The starting design is a nanobody (VHH) of 124 residues that sits with all three CDR loops against Immunity protein 7 of a polymorphic toxin system from Actinomycetes. All structures and binding effects here are computed, not measured. Residues are numbered sequentially along each chain, not by an antibody scheme.

Target: MGMYASIRGWLEIDFAQRADAERIIEQNRHELYSGGWAFPSRPFNWSLYLFYGGDIRRGELPWLREQVEQLAGMPPVDEDDDWPSGLFVVTAEDQDGARMWQVRQATVTELPAPGLSWLDE

Starting design: QVQLQESGGGLVQPGGSLRLSCAASGFNFSFYAMSWVRQAPEKGLEWVSTIAGNGGGAYYKDSVKGRFTVSRDNAKNTLYLQMNSLKPEDAAQYYCARSLFSIDGEINEEELLRGQGTQVTVSS

Modelled complex:
């Protein structure tokens, strides 16, 4: 049995970006792990959330990170406010503590996630 | 195979201008934000500018705002950096990069997809 990582995360995007996000997810389709992406069935108010949740083989983390990078680079809808933003908490059995991927300004930044190692308990 | 090739560097005087180009192949160029990063001798990589996949937004390191303009032509798979009012502190090897991934607030040189770079020298 191979090593696994657990992903718990989301992106906030504009409703106008939904079609681009769906295209990115479809172009990177994985038979099992694409199933971790979810939009709310009845989104509301001003933001669309795109969630990811699942346990994936550790070797597939680059597959997910590349999708997050592509999603992070989606054009803003208007001049200065609608860059995708979000956070993905990444834990794994052989990882030194919990990590997170922060998405801001078209950049994915991996940072320590102190106090979140209990997510693997 | 992802390939990135920078060009357009050279020697200019302070206050001069240069335009860098980056030819990209081996991936769906329009799906990715593209960045310019630079490296001065004996220093780490420094982020300069990023532009969204379809060119719908760009942002810049504070010290280059108003002097540098990033642009892209998705029909030609090419990224550009127009550099005006160049200063000695802008002298560096300039790289284009697909997406920007950072670890603990620093660019991860080992995982950054970049080209070989082009040298910009600013001197009298």
């Amino acid at each position: 049995m191979g090593m696994y990582a657990s992903i718990r995360g989301w992106l906030e995007i504009d409703f106008a970006q939904r079609a681009d996000a769906e295209r990115i997810i479809e172009q990177n389709r994985h038979e099992l792990y694409s199933g971790g992406w979810a939009f709310p069935s009845r989104p509301f108010n001003w933001s669309l959330y795109l969630f990811y949740g699942g346990d994936i083989r550790r070797g597939e983390l680059p597959w997910l990170r590349e999708q997050v990078e592509q999603l992070a680079g989606m054009p803003p809808v208007d001049e200065d406010d609608d860059w995708p933003s979000g956070l993905f908490v990444v834990t794994a059995e052989d990882q030194d503590g919990a990590r997170m991927w922060q998405v801001r300004q078209a950049t994915v930044t991996e940072l320590p996630a102190p106090g979140l190692s209990w997510l693997d308990e | 195979q992802v390939q990135l090739q920078e060009s357009g560097g050279g020697l200019v005087q302070p206050g001069g201008s240069l335009r860098l180009s980056c030819a990209a192949s081996g991936f769906n160029f329009s799906f990715y934000a593209m960045s310019w990063v630079r490296q001065a001798p004996e220093k780490g990589l420094e982020w300069v500018s990023t532009i969204a996949g379809n060119g719908g937004g760009a942002y810049y390191k504070d010290s280059v705002k108003g002097r540098f303009t990033v642009s892209r032509d998705n029909a030609k798979n090419t990224l550009y950096l127009q550099m005006n009012s160049l200063k000695p502190e802008d002298a560096a090897q300039y790289y284009c990069a697909r997406s920007l991934f950072s670890i603990d607030g620093e660019i991860n040189e080992e995982e950054l997809l970049r080209g070989q770079g082009t040298q910009v020298t600013v001197s009298s």

The binder's CDR3 runs alongside a target strand, with Leu100, Ser102 and Asp104 pairing backbone to backbone along target Val108 and Glu110. Binder Arg98, Asp104 and Glu111 form salt bridges with target Glu66, Arg99 and Arg65, respectively. In CDR1, Phe31 and Tyr32 rest on the target's helices, while CDR2 meets target Gly73, Pro75, Trp83 and Gln105.

Step 1. As long as D104Y is included, the binder is predicted to underperform the starting design. In CDR3, Asp104 pairs its charge with target Arg99 and its backbone with target Glu110. Tyrosine is bulky and neutral, so losing the salt bridge is a plausible cause, but the variant cannot be placed reliably enough to read its contacts. Asp104 stays.

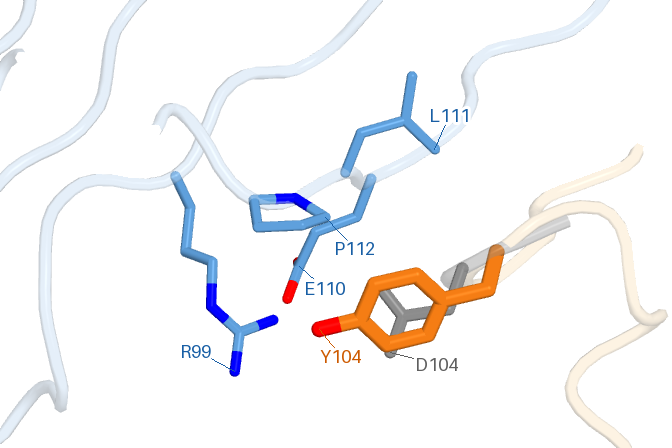
D104Y beside target Arg99, Glu110, Leu111 and Pro112, with the old side chain gray, the new one orange and target residues blue. These views use one predicted model apiece and draw its polar contacts as dashes; the text goes by what most predictions agree on, which may be fewer bonds.

Step 2. The short version for Y59S: likely no change in binding. Tyr59 in CDR2 lies against target Gln105, whereas serine only grazes target Trp83. Elsewhere, binder Tyr32 gains a hydrogen bond to target Glu66, and binder Ser102 trades packing for a hydrogen bond at target Thr109. Either the ring contributes little or these shifts offset its loss. The replacement is not kept.

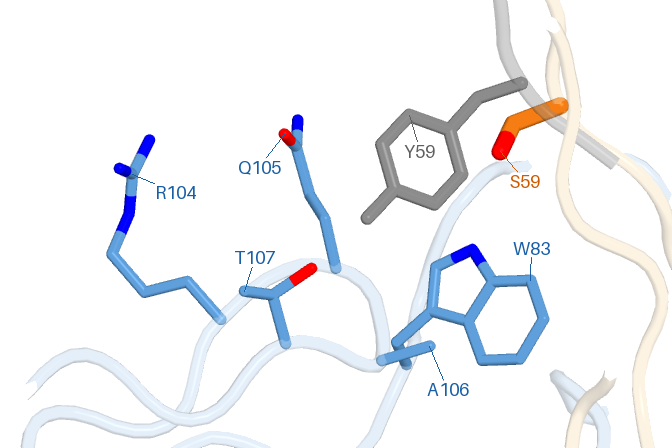
Y59S with target Trp83, Gln105 and nearby residues.

Step 3. Note: S99G is expected to weaken the complex greatly. Ser99 in CDR3 rests against target Glu69, just ahead of the paired stretch of backbone. Glycine removes the side chain and adds flexibility, which may unsettle that stretch, though the variant's placement is too uncertain to tell. The starting design remains the best design so far.

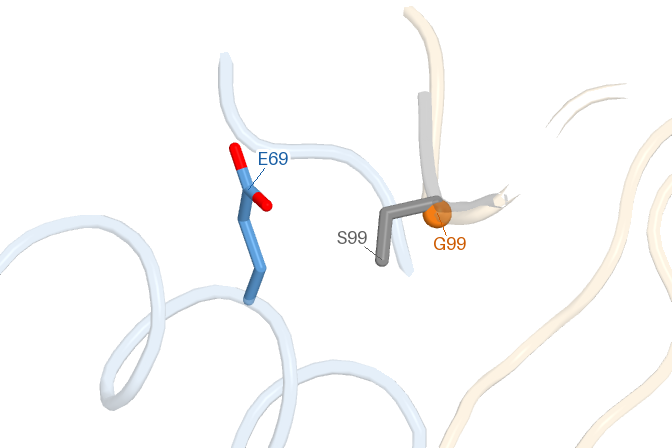
S99G laid onto the earlier design's pose, beside target Glu69.

Step 4. Carrying I103T, the binder is improved in predicted binding over the starting design. Isoleucine and threonine at this CDR3 position both make only glancing contact with target Arg99 and Glu110, so the contacts do not explain the gain. A smaller, polar side chain may simply suit these charged surroundings. I103T is carried forward.

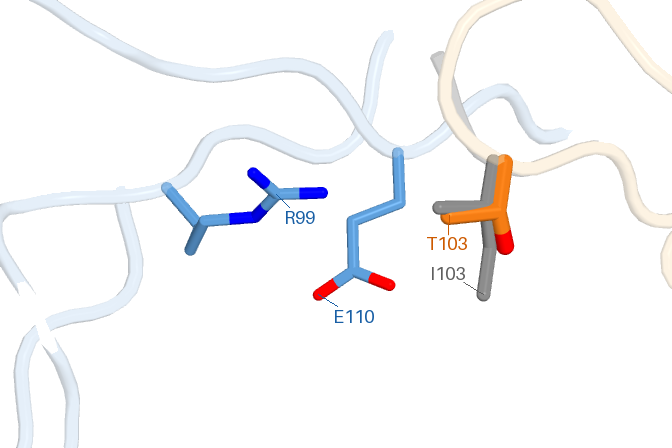
I103T near target Arg99 and Glu110.

Step 5. The N28Y variant is built from the best design so far and is modelled as the weaker binder. Asn28 in CDR1 hardly reaches target Gln27, while tyrosine lies against it and forms a hydrogen bond with it. The added contact brings no advantage, and the source of the loss is not evident. Asn28 stays.

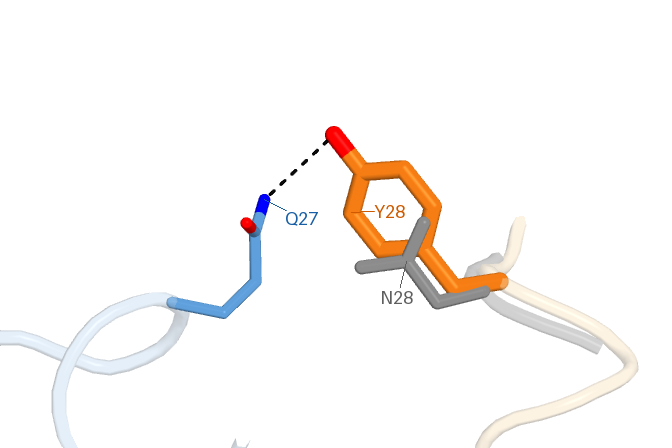
N28Y next to target Gln27.

Step 6. The S102L form of the binder is predicted to grip the target more tightly. In the best design so far, the hydroxyl of Ser102 hydrogen-bonds to target Thr109. Leucine gives that up and settles against target Thr107 and Thr109, preserving the backbone pairing with target Val108 and Glu110. These threonines point to the same face of the strand, and their methyl groups probably offer a good seat for an aliphatic side chain. S102L joins I103T.

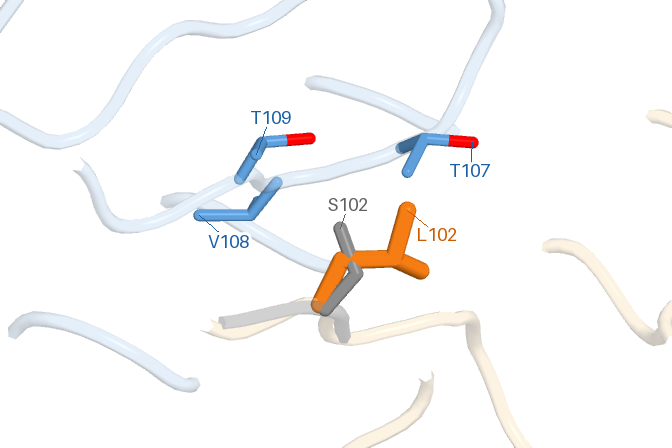
S102L along target Thr107, Val108 and Thr109.

Step 7. With A58S included, the binder is expected to track the best design so far closely. Ala58 in CDR2 only brushes target Trp83, and serine does the same. The added hydroxyl appears to find no partner at this edge of the interface, and alanine is retained.

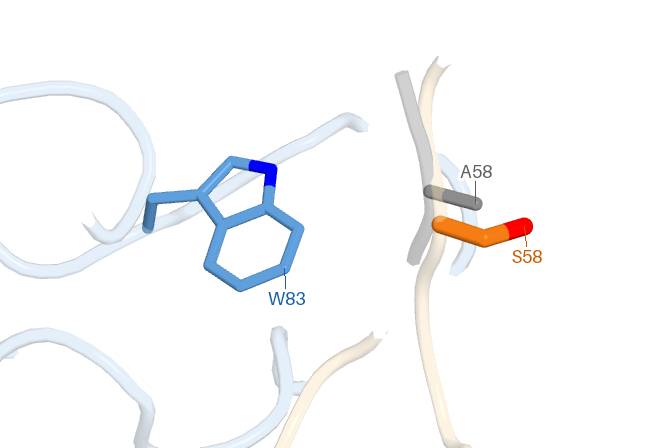
A58S near target Trp83.

Step 8. The short version for G105Q: likely much worse binding. Gly105 in CDR3 lies just within reach of target Thr109 and Leu111. With glutamine, no dependable bound arrangement emerges. The loop may need the small size of glycine or the backbone angles it permits, but that is an inference. Glycine stays.

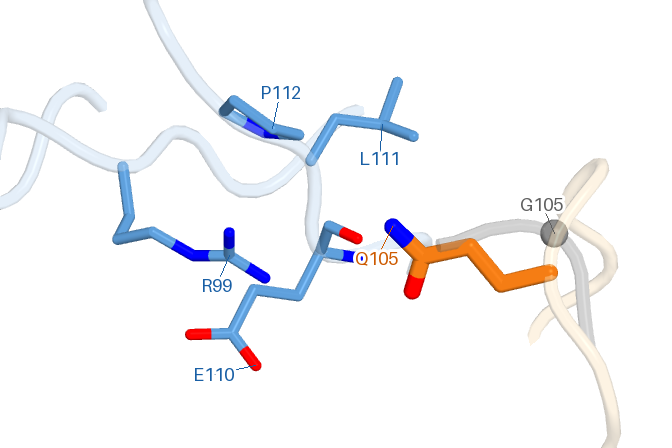
G105Q laid onto the earlier design's pose, with target Arg99, Glu110, Leu111 and Pro112.

Step 9. Note: S99R is expected to leave the complex far weaker. Where the binder's small Ser99 fits against target Glu69, arginine could in principle form a salt bridge, yet the variant has no trustworthy placement. Since glycine also fares badly, the position seems to call for a side chain that is present but compact. The replacement is dropped.

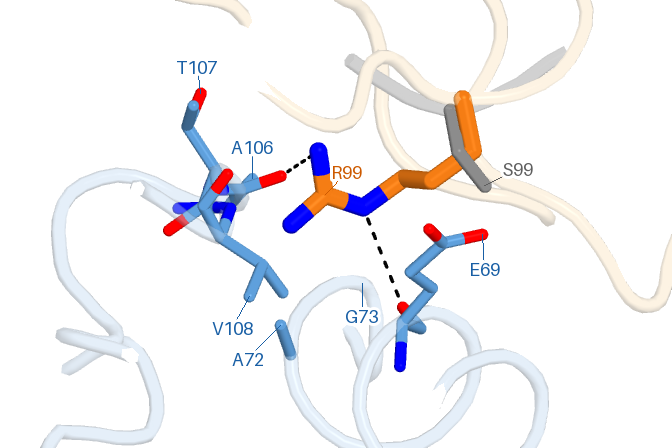
S99R among target Glu69, Ala72, Gly73 and Ala106 to Val108.

Step 10. Carrying E111R, the binder is impaired in computed binding relative to the best design so far. Glu111 in CDR3 forms a salt bridge with target Arg65. Arginine finds a new salt bridge to target Glu110, but also brings its positive charge up against that same Arg65. The new pairing apparently does not repay turning an attraction into a repulsion. Binder Glu111 stays.

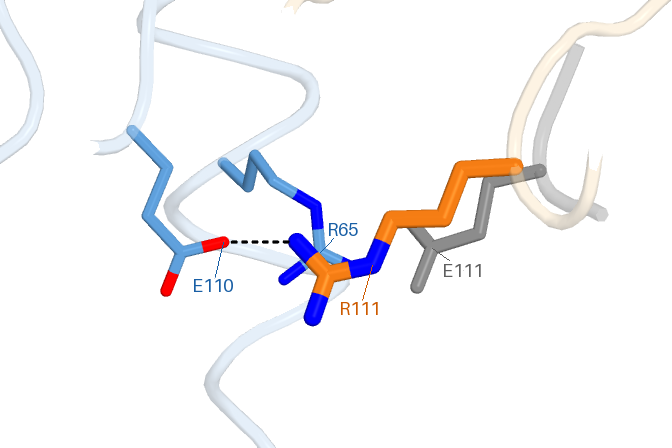
E111R with target Arg65 and Glu110.

Step 11. The F31L variant, built from the best design so far, is predicted to be the weaker binder. The ring of Phe31 in CDR1 spreads across target Arg23, Ile24 and Gln27 on one helix and Gln70 on another. Leucine keeps only the glutamine contacts, which suggests that this patch needs the reach and flat face of the ring as well as its hydrophobicity. Phe31 is retained.

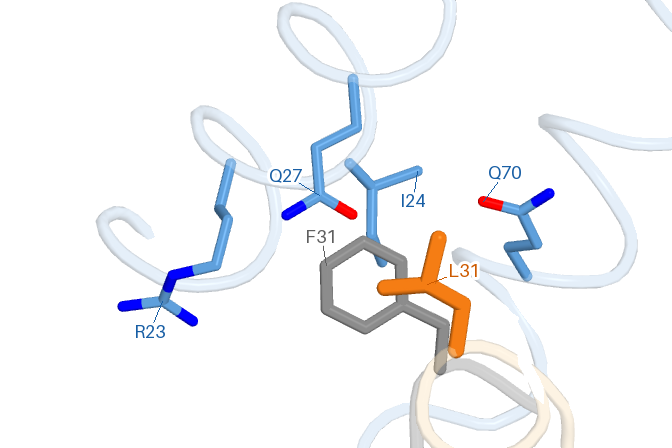
F31L against target Arg23, Ile24, Gln27 and Gln70.

Step 12. The G53S form of the binder is modelled as gripping the target more tightly. Gly53 in CDR2 hydrogen-bonds through its backbone to the backbone of target Gly73. Serine preserves this and also bonds to that backbone through its hydroxyl, which probably anchors the loop with little added bulk. G53S is carried forward with S102L and I103T.

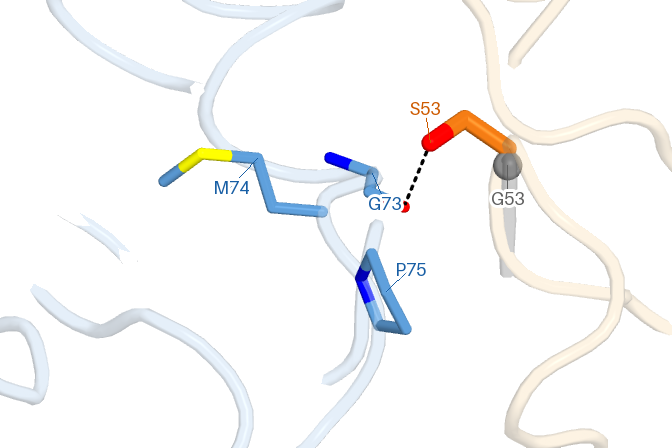
G53S beside target Gly73, Met74 and Pro75.

Step 13. As long as D104R is included, the binder is expected to fall short of the best design so far. Arginine maintains the backbone bond to target Glu110 and leans on target Pro112, but the aspartate's salt bridge to target Arg99 is gone. As with tyrosine, the missing negative charge is the likely cost. Asp104 stays.

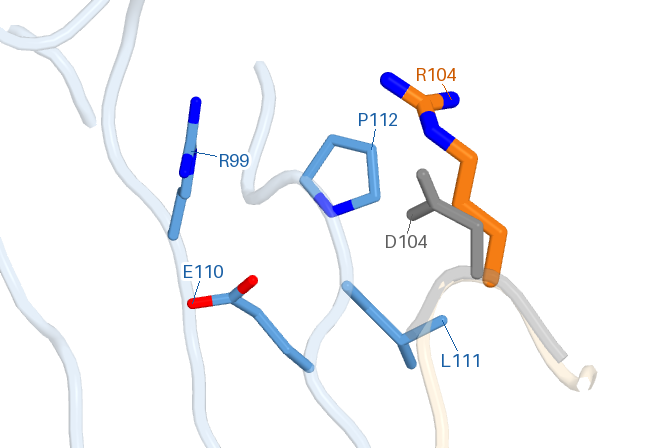
D104R with target Arg99, Glu110, Leu111 and Pro112.

Step 14. The short version for S53Y: likely worse binding. Tyrosine keeps the backbone pairing with target Gly73, lies over target Gly73, Met74 and Pro75, and reaches target Asp20 with a hydrogen bond. However, the serine's hydroxyl bond is lost, binder Phe31 leaves target Arg23, and binder Leu102 leaves target Thr107. The large ring may gain its local contacts by shifting the rest of the binder. Ser53 is retained.

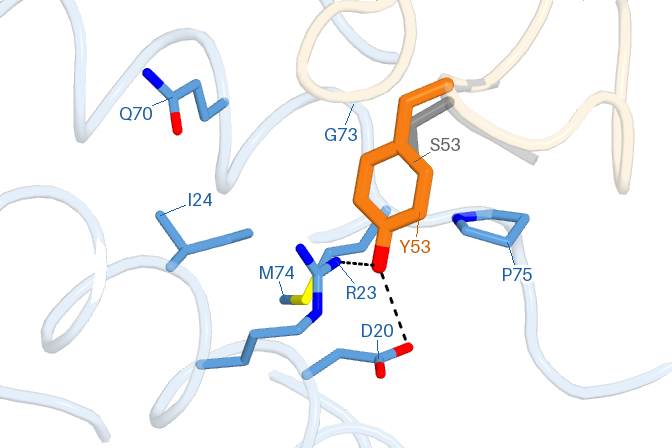
S53Y among target Asp20, Arg23, Gly73, Met74, Pro75 and nearby residues.

Step 15. Note: L102Y is expected to weaken the complex. Like binder Leu102, tyrosine rests on target Thr107 and Thr109 and pairs its backbone with target Val108 and Glu110. The contacts therefore do not account for the difference, although a rigid ring may fit the threonines less snugly than a branched aliphatic chain. Leu102 stays.

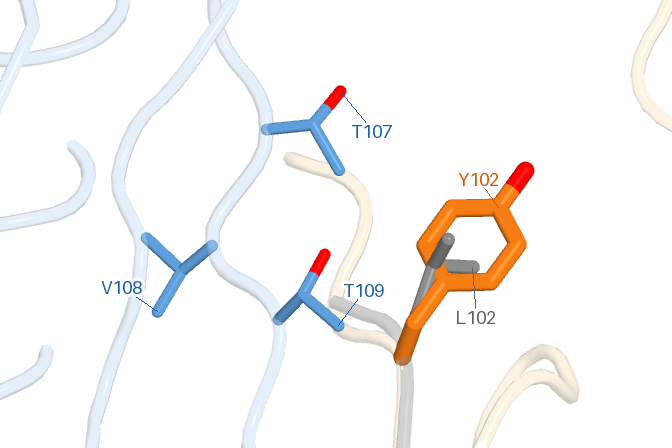
L102Y along target Thr107, Val108 and Thr109.

Step 16. Carrying D104I, the binder is severely impaired in predicted binding. Isoleucine holds the backbone bond to target Glu110 and touches target Pro112, but forfeits the salt bridge to target Arg99, and binder Phe31 loses its contact with target Arg23. Tyrosine, arginine and isoleucine all point to the value of the acidic group, though why isoleucine costs the most is unclear. The replacement is dropped.

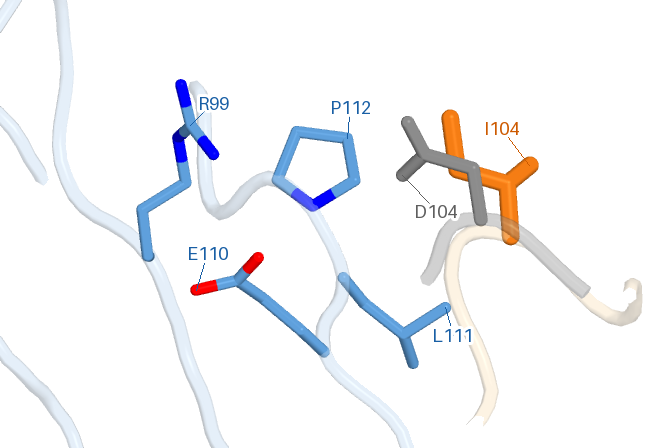
D104I beside target Arg99, Glu110, Leu111 and Pro112.

Step 17. The E111P variant is built from the best design so far and is computed to be the weaker binder. The glutamate's salt bridge to target Arg65 dwindles to a faint contact. Proline may also constrain the loop, but the loss of that charge pair is what it shares with arginine at this position. Binder Glu111 stays.

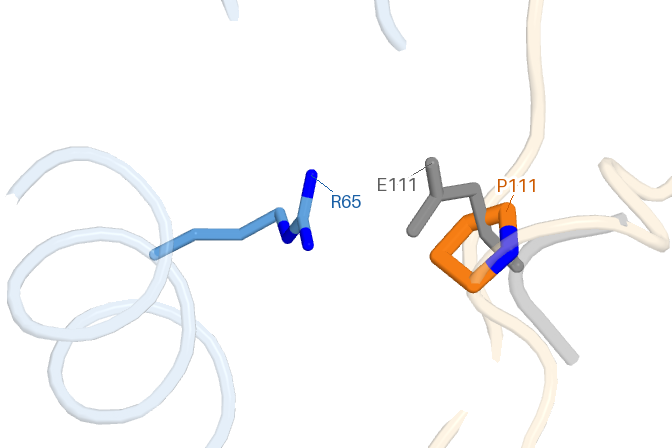
E111P near target Arg65.

Step 18. The Y32V form of the binder is predicted to grip the target far less tightly. Tyr32 in CDR1 both presses against target Gln70 and hydrogen-bonds to it. Valine still touches that glutamine, but its short, nonpolar side chain cannot supply the bond. The loss probably reflects the missing hydroxyl, the missing ring or both. Tyr32 is retained.

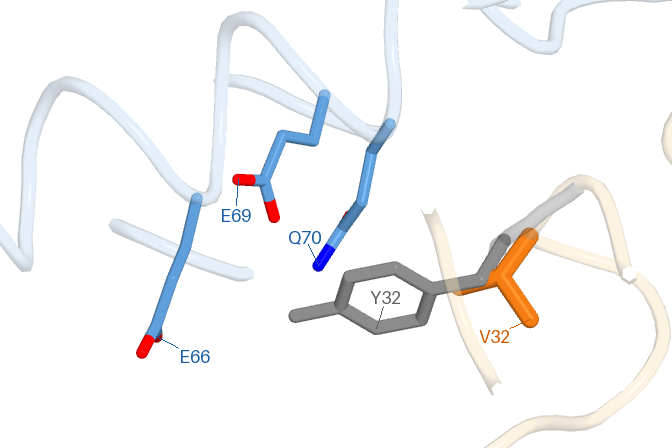
Y32V with target Glu66, Glu69 and Gln70.

The best design overall carries G53S, S102L and I103T. It is predicted to bind far better than the starting design, and its interface is modelled with confidence.

Final design: QVQLQESGGGLVQPGGSLRLSCAASGFNFSFYAMSWVRQAPEKGLEWVSTIASNGGGAYYKDSVKGRFTVSRDNAKNTLYLQMNSLKPEDAAQYYCARSLFLTDGEINEEELLRGQGTQVTVSS

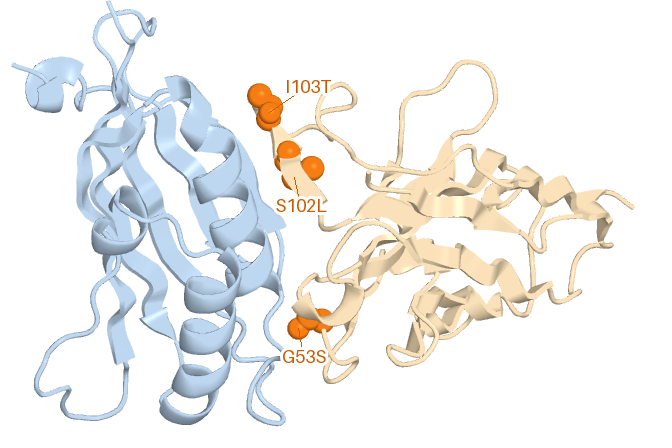
The whole final complex, with the target pale blue, the binder pale orange and the side chains that differ from the start as orange spheres.

Against this target, the predictions favor a CDR3 that pairs its backbone with target Val108 and Glu110, flanked by acidic residues at binder positions 104 and 111 that meet target Arg99 and Arg65. Within that loop they favor a compact serine at 99, leucine at 102 over the target's threonines, threonine over isoleucine at 103, and glycine at 105. In CDR1 they favor aromatics, with Phe31 spanning the target's helices and Tyr32 bonding to target Gln70. In CDR2 they favor a small hydroxyl side chain at 53 for the backbone of target Gly73, while positions 58 and 59 each accept serine with little effect.

They disfavor removing either acidic group, shrinking the CDR1 aromatics, putting glycine or arginine at binder position 99 or glutamine at 105, and introducing tyrosine at 28, 53 or 102, even where the larger side chain touches more of the target.